Target, a bacterial DUF2384 domain-containing protein: MDFNPHIMRDIFDKAAALHNGDKDKASEWMTSPNADFNGYAPLNICKPYEGAVKVDQYLTHKLAQKNNR

Starting antibody Fv, numbered sequentially along each chain: VH: QVQLVQSGGEVKKPGASVKVSCKASGYTFTNSLISWVRQAPGQGLEWMGWIITNNGNTNYEQKFQGRVTMTTDTSTGTAYMELRSLTSDDTAVYYCARYLYFLIDGELFLSDVVWGQGTTVTVSS VL: DIQLTQSPDSLAVSLGERATINCKSSQSLYSSKFGANRLAWYQQKPGQPPKLLIYWADIRDSGVPDRFSGSGSGTDFTLTISSLQAEDVAVYYCQQYNGDTFTFGGGTKVDIK

Predicted complex (target, then binder):
């Protein structure tokens, strides 16, 4: 099992929240090379469950930073 | 969240063709799967096919194979469905639905669907 | 081709009572890659496009009330409305997206008794 739909739903919802609810920007973020993930797209990191947990934790942290500004 | 706006209703004669458009306001389609679904009066939903905006790949339901062509114009964010050789059985409301889509090792992961308002096509003599 | 059979064709349920709708697939909808089933539930009211309620058999779409739940696996699936409200009067469709097609069940009309 490479992906778990429940954690992926959580990840997408968090990515959308980081982009002010813009799901198109969230989709673009998920599929774009990202320096915080060594140039991999976040979606490619999510293939193993452990990678999905890292992306989920990353987004949780970014949302906390956004909300504390 | 964008809206899908479909072209207006049409009245056609048997044997004609119809081309329905479906436009996403304010952007070009990326990472999208556009599904077309029709509903005859008083009937259920009937899937017709889909098109992937990134590469133009299509898959049509077998009963429409040979009569339907689905295309996109990514510069305008518009999807099209053309149905040829119309009969009265093609009288229906035609919907487009856009999914944000991801390929994960060749398998689809779909999220966030948006539906157009529907386009009524009436086929009568 | 994957065929979906819904039952019942229609049901009437008193306000606040449970409504249960079944969907049976001619083939398994289970994806071993995702550990989940490629089945969605839609609600449709007259003159409106369908509205997604449930995907992956049991995941509620954003903004869908908690009274809607999906369950089942493989070939047998259920949509449950735990406490029917007046705004839930609609036709409900299951949809599969396993493989290359996105076919629908025949629909279940839900009315207030």
């Amino acid at each position: 099992m490479d992906f778990n739909p429940h954690i992926m739903r959580d990840i997408f919802d968090k990515a959308a929240a980081l982009h002010n609810g813009d799901k198109d920007k969230a989709s673009e973020w998920m599929t774009s090379p990202n320096a915080d993930f060594n140039g991999y797209a976040p979606l490619n990191i999510c293939k193993p469950y452990e990678g999905a947990v890292k992306v989920d934790q990353y987004l949780t942290h970014k949302l906390a930073q956004k909300n504390n500004r | 969240q964008v809206q899908l706006v479909q072209s207006g209703g049409e009245v056609k004669k048997p044997g004609a063709s119809v081309k329905v458009s479906c436009k996403a306001s304010g952007y070009t389609f990326t990472n999208s799967l556009i599904s077309w679904v029709r509903q005859a009066p008083g009937q259920g939903l009937e899937w017709m096919g889909w098109i992937i905006t990134n590469n133009g790949n299509t898959n049509y339901e077998q009963k429409f194979q040979g009569r339907v062509t689905m295309t996109t114009d990514t510069s305008t964010g518009t999807a099209y469905m053309e149905l040829r050789s119309l009969t009265s059985d093609d009288t229906a409301v035609y919907y487009c639905a856009r999914y944000l889509y991801f390929l994960i090792d060749g398998e689809l992961f779909l999220s966030d669907v948006v539906w157009g308002q529907g386009t009524t096509v009436t086929v009568s003599s | 081709d994957i065929q979906l059979t819904q039952s019942p064709d229609s049901l009437a349920v008193s306000l606040g009572e449970r409504a249960t709708i079944n969907c049976k697939s001619s083939q398994s909808l289970y994806s071993s890659k995702f550990g989940a089933n490629r089945l969605a539930w839609y609600q449709q009211k007259p003159g409106q496009p369908p509205k997604l309620l449930i995907y992956w058999a049991d995941i509620r779409d954003s903004g869908v009330p908690d009274r809607f739940s999906g369950s089942g696996s493989g070939t047998d699936f259920t949509l449950t409305i735990s406490s029917l409200q007046a705004e839930d009067v609609a036709v409900y469709y299951c949809q599969q997206y396993n493989g290359d097609t996105f076919t629908f069940g025949g629909g279940t009309k839900v009315d207030i008794k």

All structures and effects on binding described here come from computational prediction, and none is measured.

## Round 1: VL 34

VL Phe34→Leu is predicted to bind worse than the starting design. In CDR-L1, the phenylalanine rests against target Phe3 and Pro5. The variant cannot be placed reliably, so its contacts are unknown, but leucine may be a poor stand-in for a flat ring here.

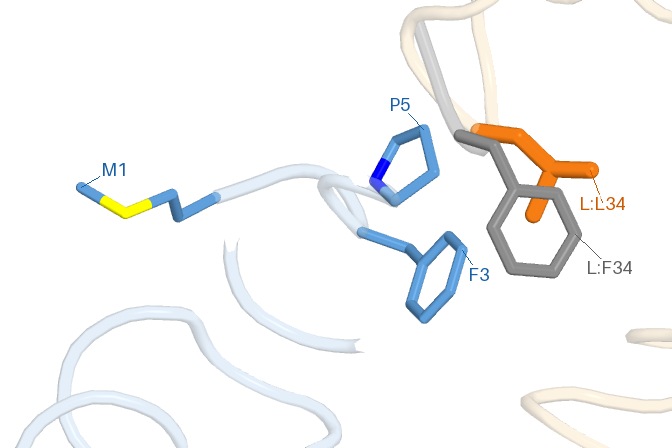
VL Phe34→Leu near target Met1, Phe3 and Pro5, with the old side chain gray, the new one orange and target residues blue. In every panel, a dashed line is a polar contact in that particular model; some don't hold up in repeat predictions, and the text doesn't count them.

## Round 2: VL 36

VL Ala36→Val is expected to reduce affinity. This CDR-L1 alanine sits against target Pro5. A branched side chain might crowd the proline, although the modelled complex is too uncertain to show it.

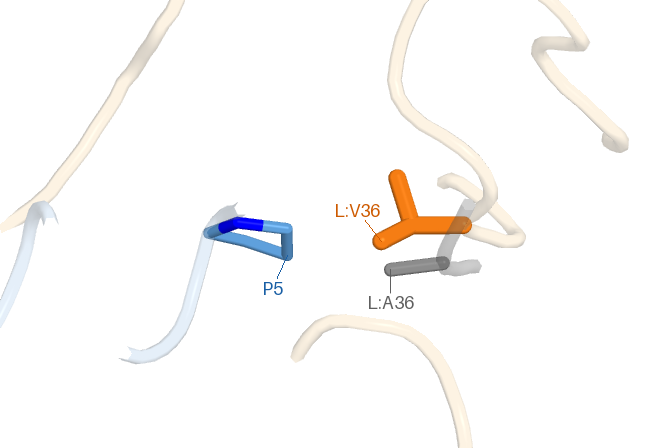
VL Ala36→Val beside target Pro5.

## Round 3: VL 58

With VL Asp58→His, the design is predicted to bind worse. The CDR-L2 aspartate only grazes target His6, and the variant has no dependable binding geometry, so contacts offer little explanation.

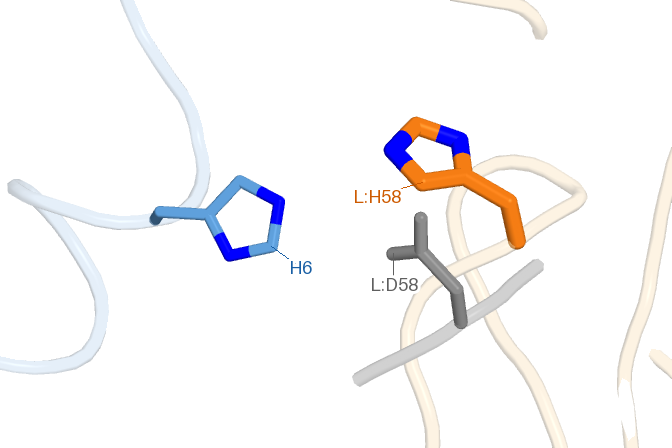
VL Asp58→His beside target His6.

## Round 4: VL 60

VL Arg60→Leu leaves predicted affinity about the same. The CDR-L2 arginine hydrogen-bonds to target Arg9 through its own backbone, which leucine could in principle also do, but the variant's placement is uncertain. The starting design remains the current lead.

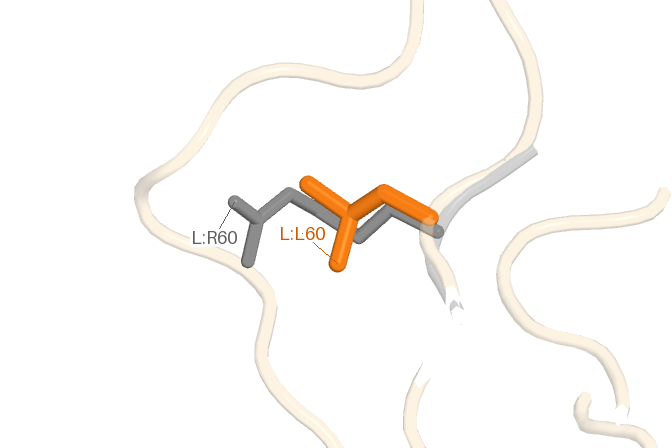
The site of VL Arg60→Leu.

## Round 5: VH 109

VH Phe109→Met is expected to reduce affinity. The CDR-H3 ring lies against target Pro5 and Met8. No trustworthy arrangement emerges for the variant; flexible methionine may cover this nonpolar patch less well than a rigid ring.

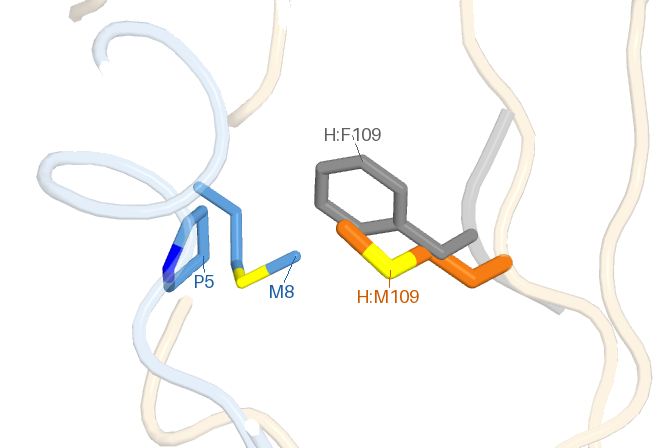
VH Phe109→Met near target Pro5 and Met8.

## Round 6: VH 112

VH Asp112→Tyr is predicted to bind better. The CDR-H3 aspartate forms a salt bridge with target Lys23. Tyrosine gives up that charge pairing but still lies along Lys23, reaches target Phe12, and hydrogen-bonds to target Asp13, including its backbone.

A ring with a polar tip seems to suit this mixed surface, even though VH Asn31 loses its hydrogen bond to target Thr31. This variant becomes the current lead.

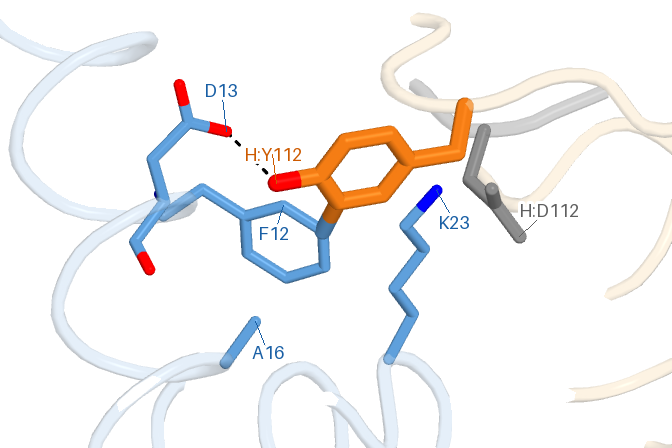
VH Asp112→Tyr among target Phe12, Asp13, Ala16 and Lys23.

## Round 7: VH 107, VL 55 and VL 59

Together, VH Glu107→Phe, VL Tyr55→Met and VL Ile59→Leu are expected to enhance affinity. Neither residue at VH 107, in CDR-H3, touches the target consistently. Framework position VL 55 loses its contact with target Arg9, while the CDR-L2 leucine covers target Pro5, His6 and Arg9 as isoleucine does.

VH Phe109 gains contact with target Phe12, but the improvement cannot be assigned to any one substitution. All three carry forward.

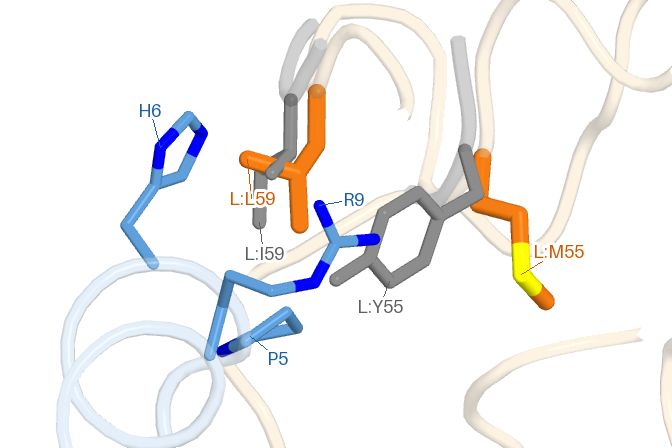
VL Ile59→Leu and VL Tyr55→Met near target Pro5, His6 and Arg9.

## Round 8: VH 28, 98 and 100

The combination of VH Thr28→Ser, Arg98→Gln and Leu100→Val is predicted to bind much worse than the current lead. In CDR-H1, serine turns a marginal contact with target Asp24 into a hydrogen bond. In CDR-H3, glutamine loses the salt bridge to Asp24, and the shorter valine no longer reaches target Lys23 and Ser27.

VH Phe109 also leaves target Phe12, and VH Tyr112 loses its bonds to target Asp13, which bonds to VL Ser62 instead. The individual substitutions' shares cannot be separated.

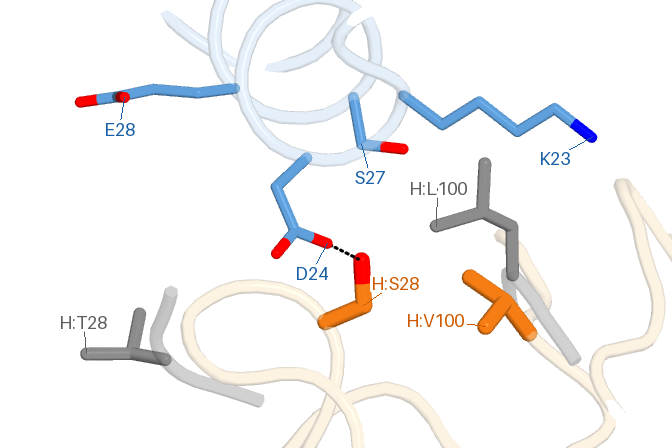
VH Leu100→Val and VH Thr28→Ser near target Lys23, Asp24, Ser27 and Glu28.

## Round 9: VH 31

Expected affinity is essentially unchanged by VH Asn31→Arg. The CDR-H1 asparagine now hydrogen-bonds to target Ser27, whereas arginine bonds to and lies against target Thr31. VH Phe109 loses contact with target Phe12, so gains and losses may cancel. Asparagine stays.

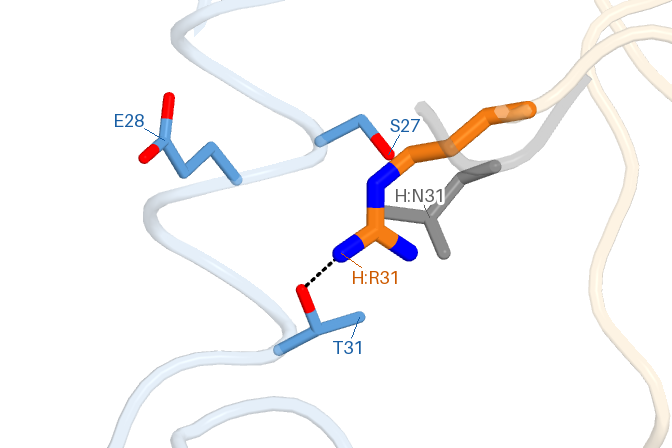
VH Asn31→Arg near target Ser27, Glu28 and Thr31.

## Round 10: VL 34

VL Phe34→Tyr is predicted to bind better. The ring keeps target Phe3 but leaves Pro5, and its hydroxyl shows no hydrogen bond to the target. Meanwhile, VH Phe107 settles onto target Phe3, Met8 and Leu43, VH Phe109 releases Phe3 and Pro5, and the salt bridge from VH Arg98 to target Asp24 disappears.

The benefit may therefore be indirect, through a repacking of CDR-H3 on the nonpolar surface. Tyrosine joins the current lead.

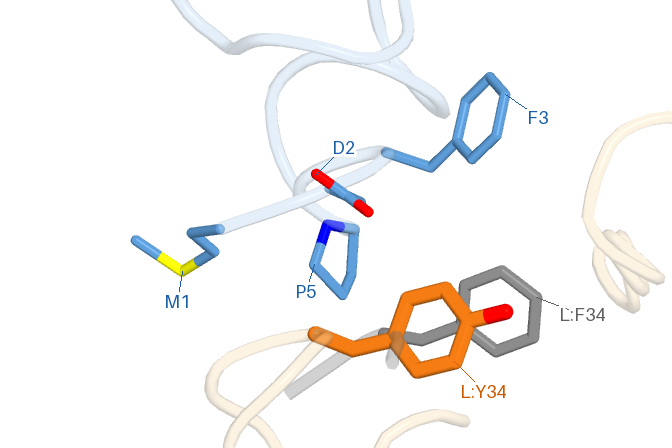
VL Phe34→Tyr near target Met1, Asp2, Phe3 and Pro5.

## Round 11: VH 107

VH Phe107→Val is expected to reduce affinity sharply. Phenylalanine spans target Phe3, Met8 and Leu43, while valine makes no lasting contact, and VL Leu59 slips off target Pro5. VH Phe109 picks up Met8 and the VH Arg98 salt bridge returns, without making up the loss. The position appears to need reach as well as hydrophobicity.

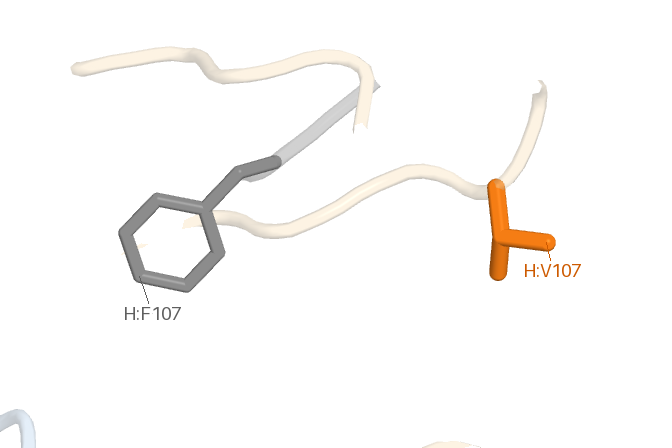
VH Phe107→Val, with the previous binder overlaid on the new pose.

## Round 12: VH 112

The reversion VH Tyr112→Asp is predicted to bind far worse. It restores the salt bridge to target Lys23 but forfeits packing on target Phe12 and hydrogen bonds to the Phe12 backbone and Asp13. VH Phe107 also loses target Leu43, and VL Leu59 loses target Pro5.

VH Leu100 reaches Phe12 and the VH Arg98 salt bridge reappears, yet, as in round 6, tyrosine's broader contact seems worth more than charge pairing.

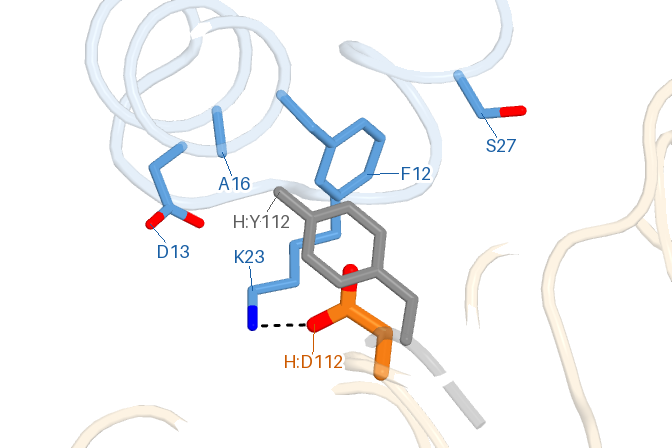
VH Tyr112→Asp among target Phe12, Asp13, Ala16, Lys23 and Ser27.

## Round 13: VL 35

A large drop in affinity is expected from VL Gly35→Leu. Glycine in CDR-L1 just brushes target Met1, and leucine packs against it. VH Asp105 gains contact with target Phe3, but VL Ala36 and Leu59 both lose target Pro5, and VH Phe107 loses target Leu43. The loop may need glycine's small size or backbone freedom to seat its neighbours.

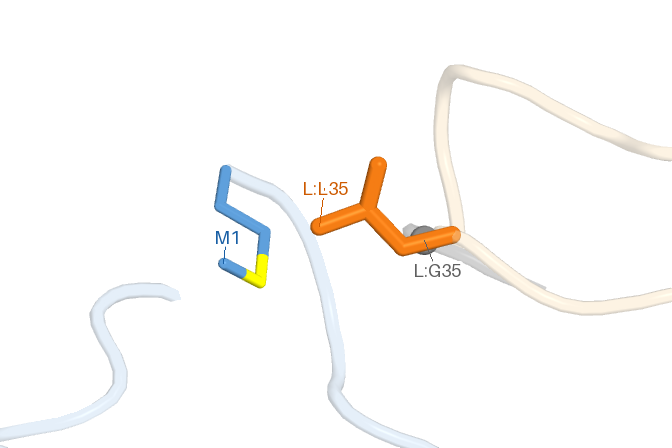
VL Gly35→Leu beside target Met1.

## Round 14: VL 34

With VL Tyr34→Leu, the design is predicted to bind much worse. Leucine still touches target Phe3, but VL Lys33 loses its backbone-to-backbone hydrogen bond with target Asp2, and VH Phe107 comes away from target Met8 and Leu43. Leucine has now trailed both phenylalanine and tyrosine, suggesting that a ring here supports the surrounding contacts.

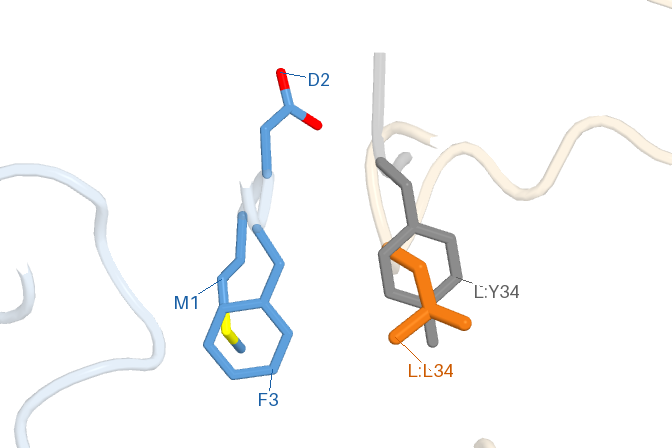
VL Tyr34→Leu near target Met1, Asp2 and Phe3.

## Round 15: VH 105

VH Asp105→Tyr is expected to enhance affinity. The CDR-H3 aspartate pairs with target Lys47 but also sits near the like charge of target Asp2. Tyrosine has neither interaction and instead lies against target Phe3, Leu43 and Asn44. VH Tyr112 gains target Ala26, while VL Ala36 loses target Pro5.

Relieving repulsion and covering more nonpolar surface plausibly outweigh the lost salt bridge. This variant becomes the current lead.

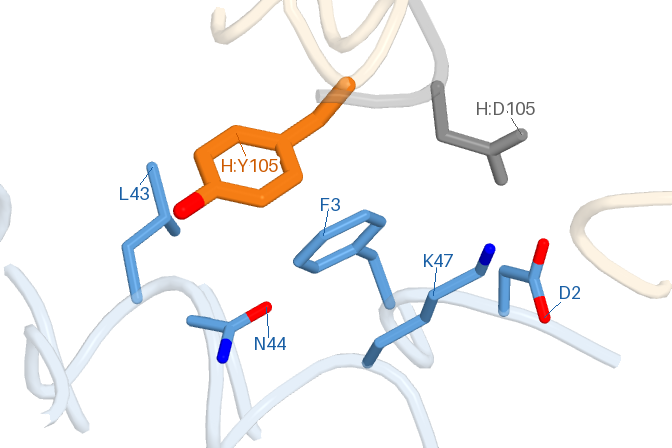
VH Asp105→Tyr among target Asp2, Phe3, Leu43, Asn44 and Lys47.

## Round 16: VL 99

VL Gly99→Pro is predicted to bind about as well as the current lead. Neither residue at this CDR-L3 position engages the target steadily, so restricting the backbone here appears to matter little. Glycine stays.

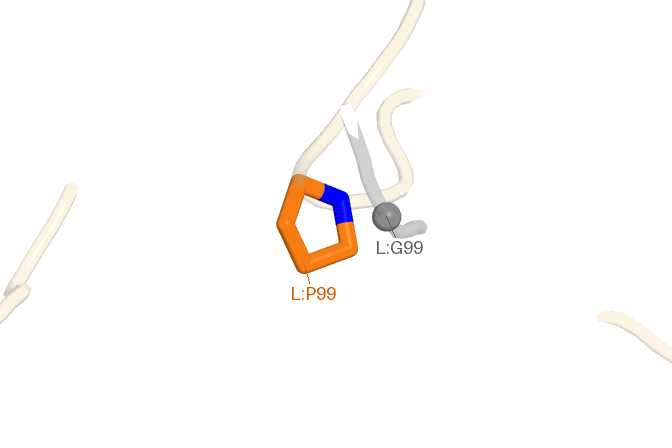
The site of VL Gly99→Pro.

## Round 17: VL 102

VL Phe102→Trp makes no clear difference to expected affinity. Neither ring at this CDR-L3 position has a persistent target contact, so the extra aromatic surface presumably goes unused. Phenylalanine stays.

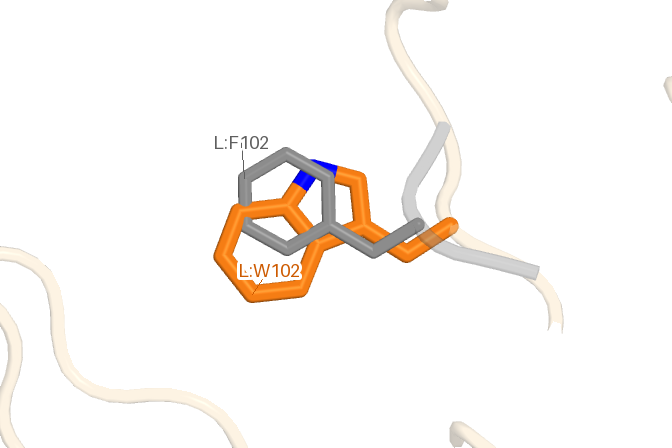
The site of VL Phe102→Trp.

## The final design and the target's preferences

The best design comes from round 15 and carries VH Asp105→Tyr, Glu107→Phe and Asp112→Tyr with VL Phe34→Tyr, Tyr55→Met and Ile59→Leu. Its interface is modelled with confidence, and it is predicted to bind far better than the starting design.

Final sequence: VH: QVQLVQSGGEVKKPGASVKVSCKASGYTFTNSLISWVRQAPGQGLEWMGWIITNNGNTNYEQKFQGRVTMTTDTSTGTAYMELRSLTSDDTAVYYCARYLYFLIYGFLFLSYVVWGQGTTVTVSS VL: DIQLTQSPDSLAVSLGERATINCKSSQSLYSSKYGANRLAWYQQKPGQPPKLLIMWADLRDSGVPDRFSGSGSGTDFTLTISSLQAEDVAVYYCQQYNGDTFTFGGGTKVDIK

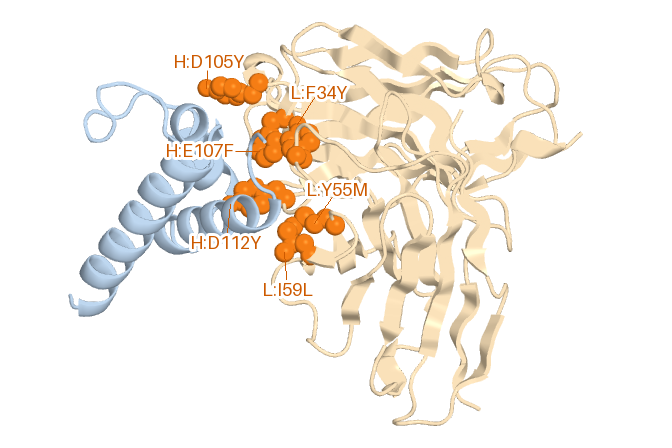
The final complex, with the target pale blue, the binder pale orange and side chains that differ from the start as orange spheres.

The predictions favor large aromatic side chains in CDR-H3. VH Tyr105 and Phe107 share target Phe3 and Leu43, with Phe107 also covering Met8. VH Phe102, Phe109 and Tyr112 gather around target Phe12, and Tyr112 adds a hydrogen bond to its backbone and packing on Lys23 and Ala26.

In CDR-L1, they favor a ring at VL 34 against target Phe3, preferably tyrosine, and small residues at VL 35 and 36, close to the backbone bond between VL Lys33 and target Asp2. VL Trp56 and Leu59 supply nonpolar cover for target Pro5. VL Met55 touches target Arg9 in the final model, and VL Arg60 bonds to it through the backbone.

The predictions argue against aliphatic replacements for the rings at VH 107, VH 109 and VL 34, and against extra bulk at VL 35 or 36. They also disfavor aspartate at VH 105 and 112, where tyrosine's packing appears to be worth more than a salt bridge to a target lysine.